Q: A tyrosine sits on a strand beside a lysine and an asparagine-bearing loop, in the gp53-like domain-containing protein from Bacteroides. The target sequence is: MSTKNLSQNGYYKLPDGLLIQWGTGGNGVNQIVYFPTSFYNTSYVVVTTAISSVMNSIVKMINGKNISYFKVYSVGPTIEAGEIFGWIAIGRWK

The starting nanobody is: QVQLVESGGGSVQAGGSLRLSCAASGKLSNFDAVGWFRQAPGKEREGVAALALRIGRTYYADSVKGRFTVSLDNAKNTVYLQMNSLKPEDTALYYCAAERFDLYYYSGDGSYDYWGQGTQVTVSA

Modelled complex:
Amino acid sequence: MSTKNLSQNGYYKLPDGLLIQWGTGGNGVNQIVYFPTSFYNTSYVVVTTAISSVMNSIVKMINGKNISYFKVYSVGPTIEAGEIFGWIAIGRWK
Amino acid sequence: QVQLVESGGGSVQAGGSLRLSCAASGKLSNFDAVGWFRQAPGKEREGVAALALRIGRTYYADSVKGRFTVSLDNAKNTVYLQMNSLKPEDTALYYCAAERFDLYYYSGDGSYDYWGQGTQVTVSA
């Protein structure tokens, strides 16, 4: 049973069932972000932060959660194409 | 709308095999994911296996890795769950679920949109 993958898009499973996953997402307005491994259910929490080189606020809204991925919609004041972003997801593997 | 109907459940002895089927009334290739969940009495529903349709990637709960295989038959519009080396702890009501492809539509909590009624799997020691 693999308990970790410490790559750029990776995960770490703790013995009591905690699963932390992380990665980067692309620069599209609408995306599906695939997890390295599945969560036990959809009760996990995802946080994102856009990495922007422009002077506007871009919010990565979570508009769908699945055990194998989450969906992201980008919102900004003047640019609808999303920036790349980092993400962290925390939930259970068991 | 899409209806999902599970079949293939039943009773087996530990070490046995079963194959579950999930027949869809709508075209499954238009969905982002299909998956199998299970719920035993008094427990929360848990993910068992998923197929991420856009990239063709399979996911499995650690408790079933190496024993269960999810697959899709597009011609029959059916998802399968092959369950081998069954254990008593696999006893549960098994559900098929699917998530609709719509990146602009907010669907509440964003979970699977369609669920079947479930098929019972019972594994005796």

How do they meet?

A: That tyrosine is target Y69, with K71 and N66 nearby, and the binder's CDR1 and CDR3 reach this patch. CDR2 and the framework cover target Y34 to Y40 and I67. Numbering is sequential along each chain. All structures and binding effects here come from computation, not experiment.

Q: The first variant makes Y104V and Y112D in CDR3. Y104 has no lasting contact, while Y112 lies against target N66 and hydrogen-bonds to it. Briefly, the predicted effect on binding?

A: Greatly impaired, with no reliable pose. Losing the ring against N66 may contribute.

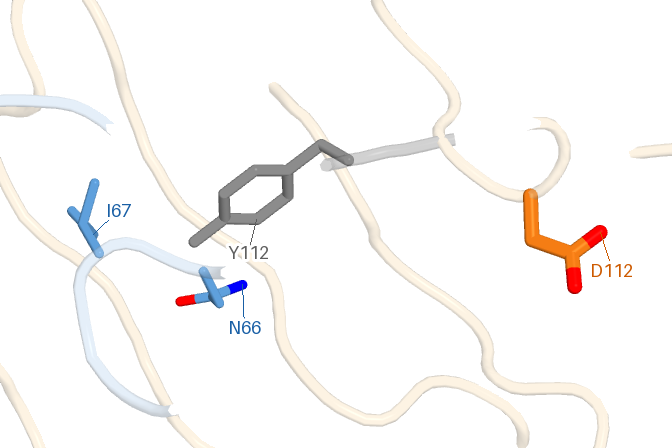
Y112D near target N66 and I67, with the old side chain gray, the new one orange and target residues blue. In every panel, a dashed line is a polar contact in that particular model; some don't hold up in repeat predictions, and the text doesn't count them.

Q: Next are D32G and D102S. Binder D32, in CDR1, touches target I32 and forms a salt bridge with K71, which D102 grazes. Is predicted binding lower or higher?

A: Much lower, and the placement is uncertain. Removing two carboxylates near one lysine probably costs electrostatic attraction.

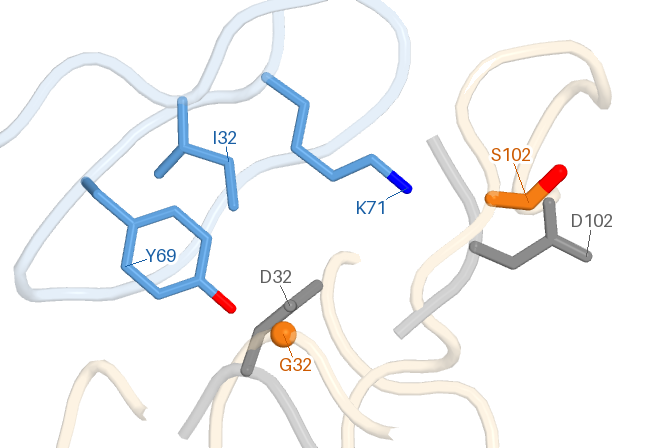
D32G and D102S near target I32, Y69 and K71.

Q: Take L103M and Y112F, where L103 rests on target N30 and Y112 on N66. Is the modelled complex favoured or disfavoured?

A: Strongly disfavoured, without a dependable structure. Phenylalanine keeps the ring but loses the hydrogen-bonding hydroxyl, though methionine could equally be responsible.

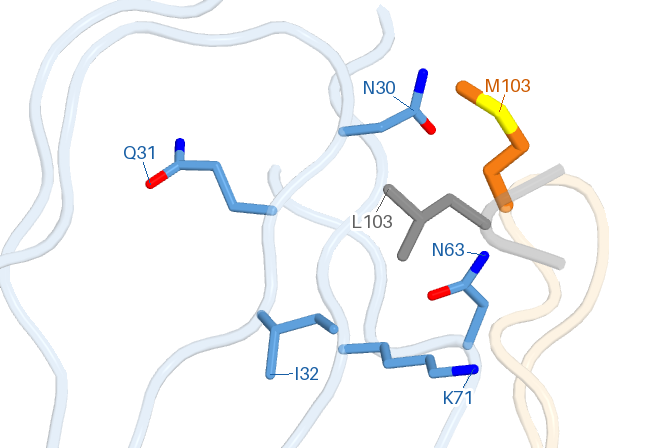
L103M near target N30, I32 and N63.

Q: Binder A52, in CDR2, meets target Y34, and Y105 makes no consistent contact. What should A52W with Y105L do to binding?

A: The prediction is far poorer, with no clear docking. Tryptophan may not fit where a methyl group sat.

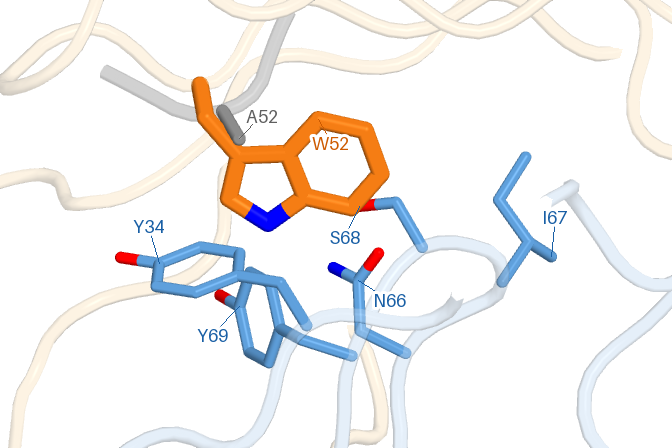
A52W near target Y34, I67 and S68.

Q: In CDR2, A50 touches target I67, and R57 hydrogen-bonds to the target's P36 backbone. Is expected binding lower or higher after A50Y and R57I?

A: Far lower, with the complex unresolved. Tyrosine may crowd I67, and isoleucine's side chain cannot donate a hydrogen bond.

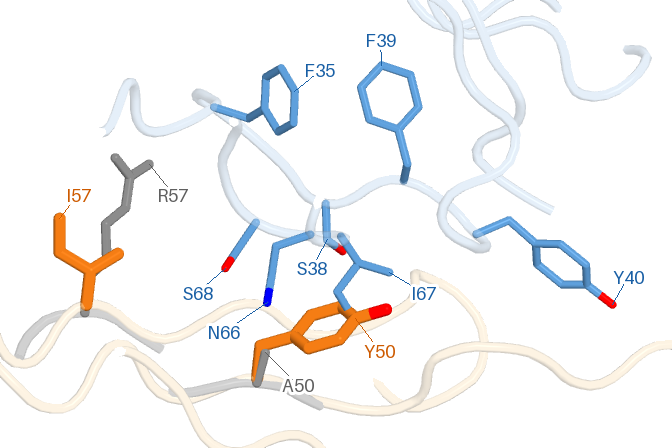
A50Y and R57I near target F35, S38 and I67.

Q: Binder E99, in CDR3, hydrogen-bonds to target N66 and Y69 and pairs with K71, while Y104 has no stable partner. Do E99M and Y104G favour the modelled complex?

A: They heavily disfavour it, leaving no trustworthy pose. Methionine offers no carboxylate for those polar partners, and glycine may loosen the loop.

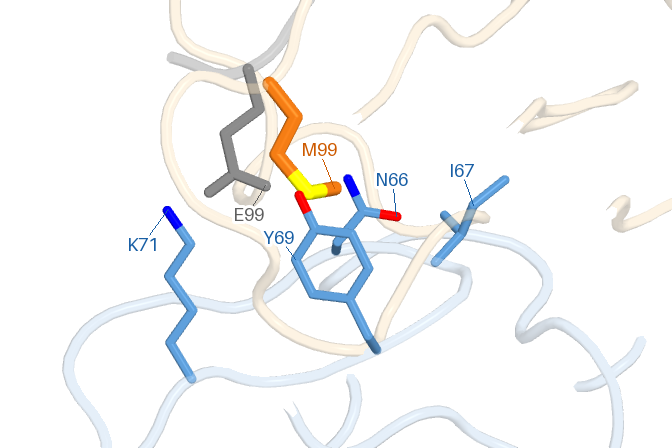
E99M near target N66, Y69 and K71.

Q: Binder S111 brushes target T42 and K65, and Y112 engages N66. The forecast for binding with S111Q and Y112N?

A: Badly impaired, with no settled arrangement. Asparagine is polar but probably cannot replace the ring's reach and surface.

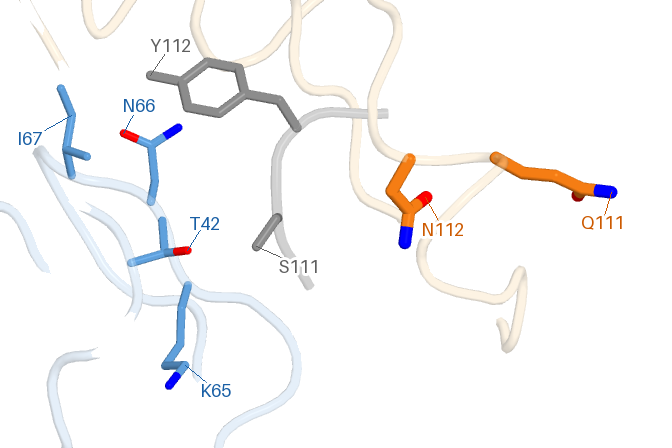
S111Q and Y112N near target T42, K65 and N66.

Q: Binder Y59, in CDR2, nestles among target F35, T37, S38 and S68, hydrogen-bonding to the F35 and S68 backbones. L103 touches target N30. Do Y59L and L103V lower or raise predicted binding?

A: They lower it sharply, and no convincing pose emerges. Leucine lacks the ring and hydroxyl that seem to suit this niche.

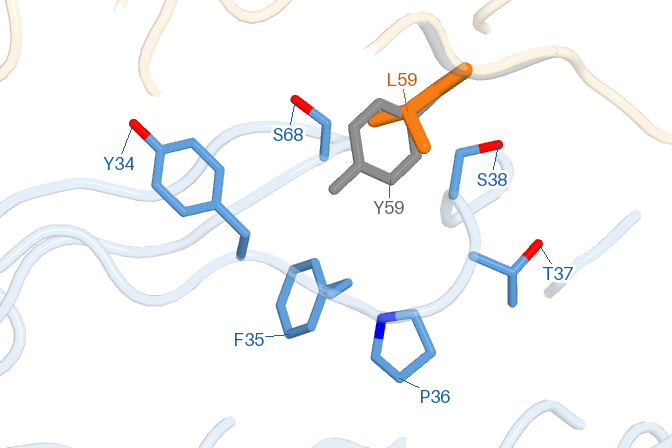
Y59L near target F35, T37, S38 and S68.

Q: In CDR3, D102 skims target K71, and Y106 leans on N63. Do D102Y and Y106E favour or disfavour the computed complex?

A: They strongly disfavour it, with the orientation left uncertain. Losing either the charge near K71 or the ring on N63 could matter.

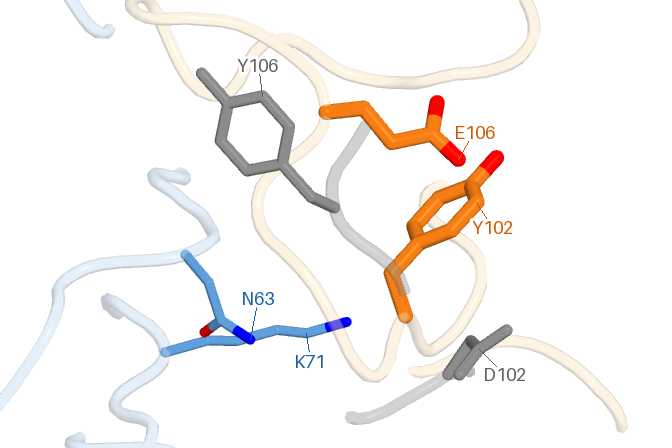
D102Y and Y106E near target N63 and K71.

Q: Now E99Y and Y104F. E99 links target N66, Y69 and K71, whereas Y104 holds nothing steadily. The expected effect on binding?

A: Severely impaired, with no reliable structure. Tyrosine can hydrogen-bond, but like methionine it presumably misses the salt bridge.

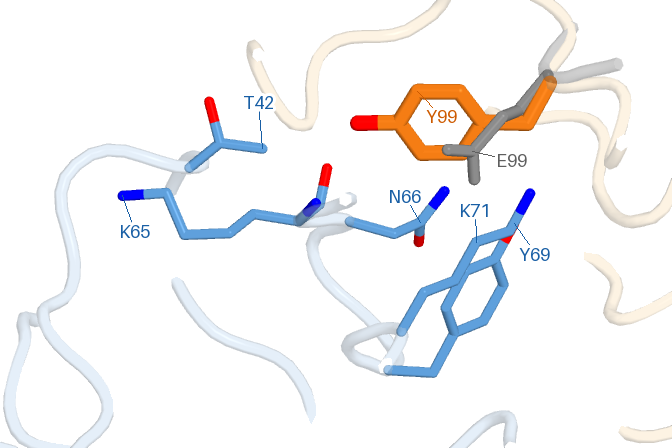
E99Y near target N66, Y69 and K71.

Q: Binder A33, in CDR1, rests against target Y69, and Y104 has no regular contact. Is predicted binding lower or higher after A33D and Y104E?

A: Much higher, so this variant replaces the start as the incumbent. D33 still rests on Y69, E104 grazes target N63, and Y112 loses its hydrogen bond to N66. These contacts hardly explain the gain. Extra negative charge may suit the target's lysines, but neither substitution is tested alone.

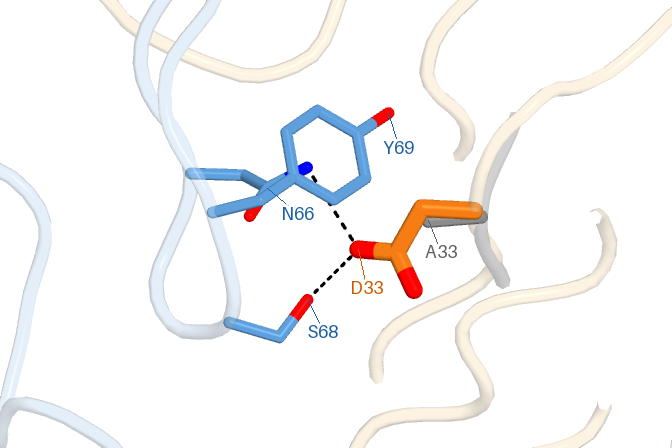
A33D near target N66, S68 and Y69.

Q: In this incumbent, R54 in CDR2 lies on target I32, and Y112 still lies on N66. Do R54T and Y112D favour the modelled complex?

A: They greatly disfavour it, giving no credible pose. Both shorten side chains that touched the target. Y112's hydrogen bond is already absent, so lost packing is a likelier cause.

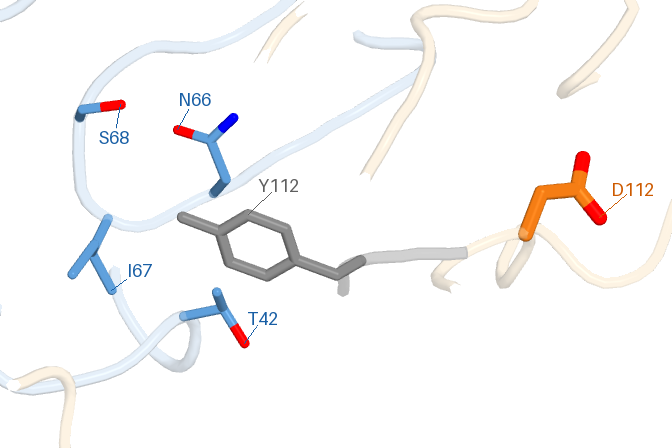
Y112D near target T42, N66 and I67.

Q: In CDR3, R100 just reaches target K71, and D113 has no persistent contact. What do R100E and D113N do to predicted binding?

A: They improve it, and both pass into the new incumbent. Neither new residue touches the target consistently. Removing a positive charge near K71 may help, though the loop's own shape could also change.

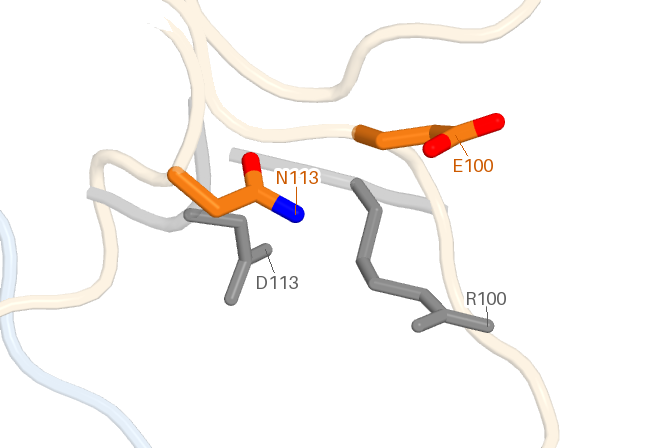
R100E and D113N, with no target residue close enough to draw.

Q: Binder D32 now touches target Y69 and pairs with K71, while S111 shares a backbone hydrogen bond with target K65. Is expected binding lower or higher with D32E and S111N?

A: Lower, so the incumbent stays. E32 touches target I32 and Y69 and hydrogen-bonds to Y34, but loses the salt bridge. N111 bonds to the K65 backbone and lies against K65 and N66. Binder D33 gains hydrogen bonds to target N66 and S68, while Y59 loses its bond to S68 and E99 its bond to N66. The longer acid seems to reach different partners, and the new contacts apparently do not compensate.

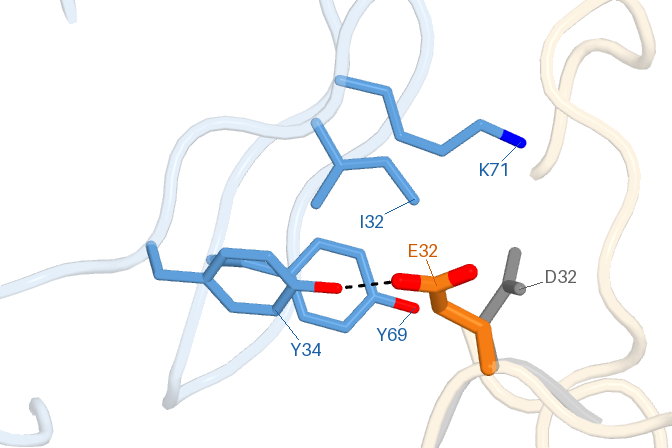
D32E near target I32, Y34, Y69 and K71.

Q: Binder D33 sits against target Y69, and L103 now has no steady partner. Is the computed complex favoured or disfavoured by D33S and L103N?

A: Favoured, making this the incumbent. S33 stays on Y69 and hydrogen-bonds to target N66, while N103 makes no lasting contact. Binder Y112 bonds to target N66 and the I67 backbone, and S111 meets G64, although D32 leaves Y69 and R57 no longer packs against P36. A small hydroxyl may suit this patch, but asparagine replacing an unused leucine could share the credit.

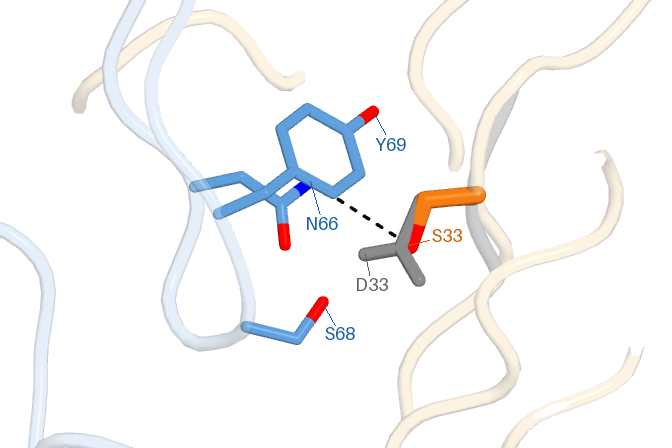
D33S near target N66, S68 and Y69.

Q: Binder R57 still hydrogen-bonds to the target's P36 backbone, and Y106 lightly touches target N63 and G64. The prediction for binding with R57N and Y106F?

A: Greatly impaired, with no dependable docking. Asparagine may be too short to reach P36, though the missing hydroxyl at 106 could also count.

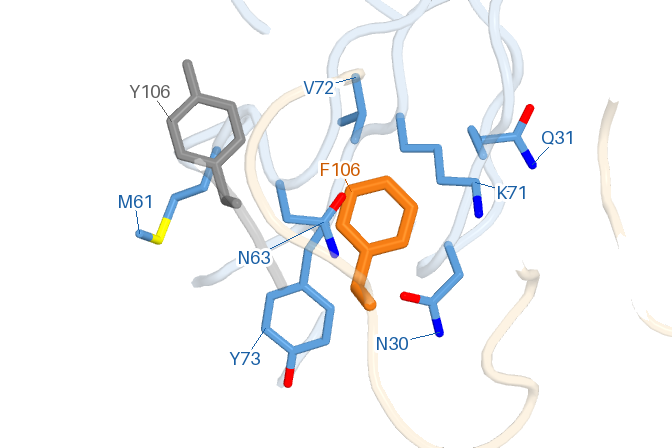
Y106F near target N30, N63 and K71.

Q: Binder E99 lies against target Y69 and K71, bonding to both, and the G110 backbone hydrogen-bonds to target T42. Do E99I and G110F lower or raise modelled binding?

A: They lower it steeply, leaving the pose in doubt. The carboxylate disappears again, and phenylalanine may disrupt a turn that needs glycine's flexibility.

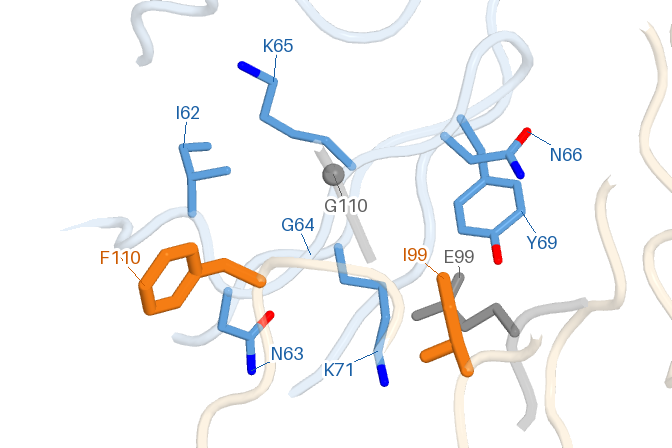
E99I and G110F near target K65, N66, Y69 and K71.

Q: R57L and G110L alter the binder residues bonded to target P36 and T42. Is the predicted complex favoured or disfavoured?

A: Strongly disfavoured, without a convincing structure. Leucine cannot supply arginine's hydrogen bond and may crowd the turn at 110.

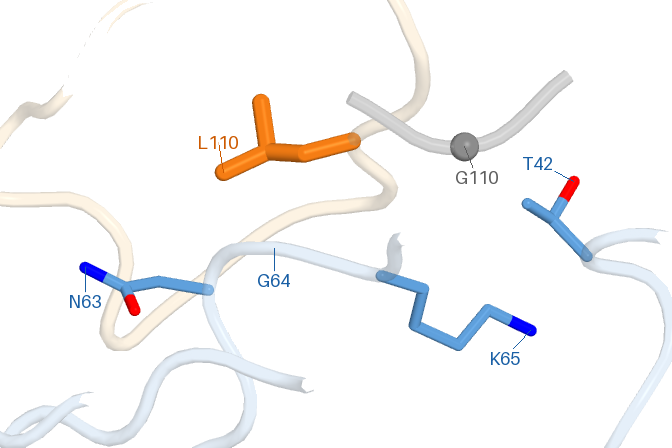
G110L near target T42, G64 and K65.

Q: Which design comes out best overall?

A: The incumbent carrying A33S, R100E, L103N, Y104E and D113N relative to the start. It is predicted to bind far better, with a confidently modelled interface. Its sequence is: QVQLVESGGGSVQAGGSLRLSCAASGKLSNFDSVGWFRQAPGKEREGVAALALRIGRTYYADSVKGRFTVSLDNAKNTVYLQMNSLKPEDTALYYCAAEEFDNEYYSGDGSYNYWGQGTQVTVSA

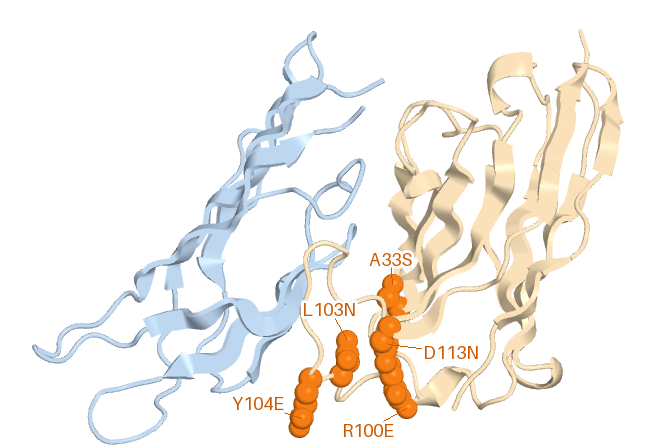
The whole final complex, with the target pale blue, the binder pale orange and side chains differing from the start as orange spheres.

Q: What does this target want from a binder?

A: The predictions favour acids facing target K71, specifically D32 and E99, with a small polar residue at 33 beside target Y69 and N66. They favour tyrosine at 59 and 112, combining packing with hydrogen bonds, and arginine at 57 reaching the target's P36 backbone. Small A50 and A52 fit against target I67 and Y34, while the backbone of binder residues 109 to 111 meets target T42 and K65. In the untested framework, E44 and D62 pair with target R92 and K13, and G47 bonds to Y40.

They argue against bulk at 50, 52 or 110, hydrophobic replacements at 57 or 99, and giving up either of those tyrosines. The gains come with polar or acidic residues at 33 and at peripheral CDR3 positions. Because substitutions always come in pairs, each single-position preference remains an inference.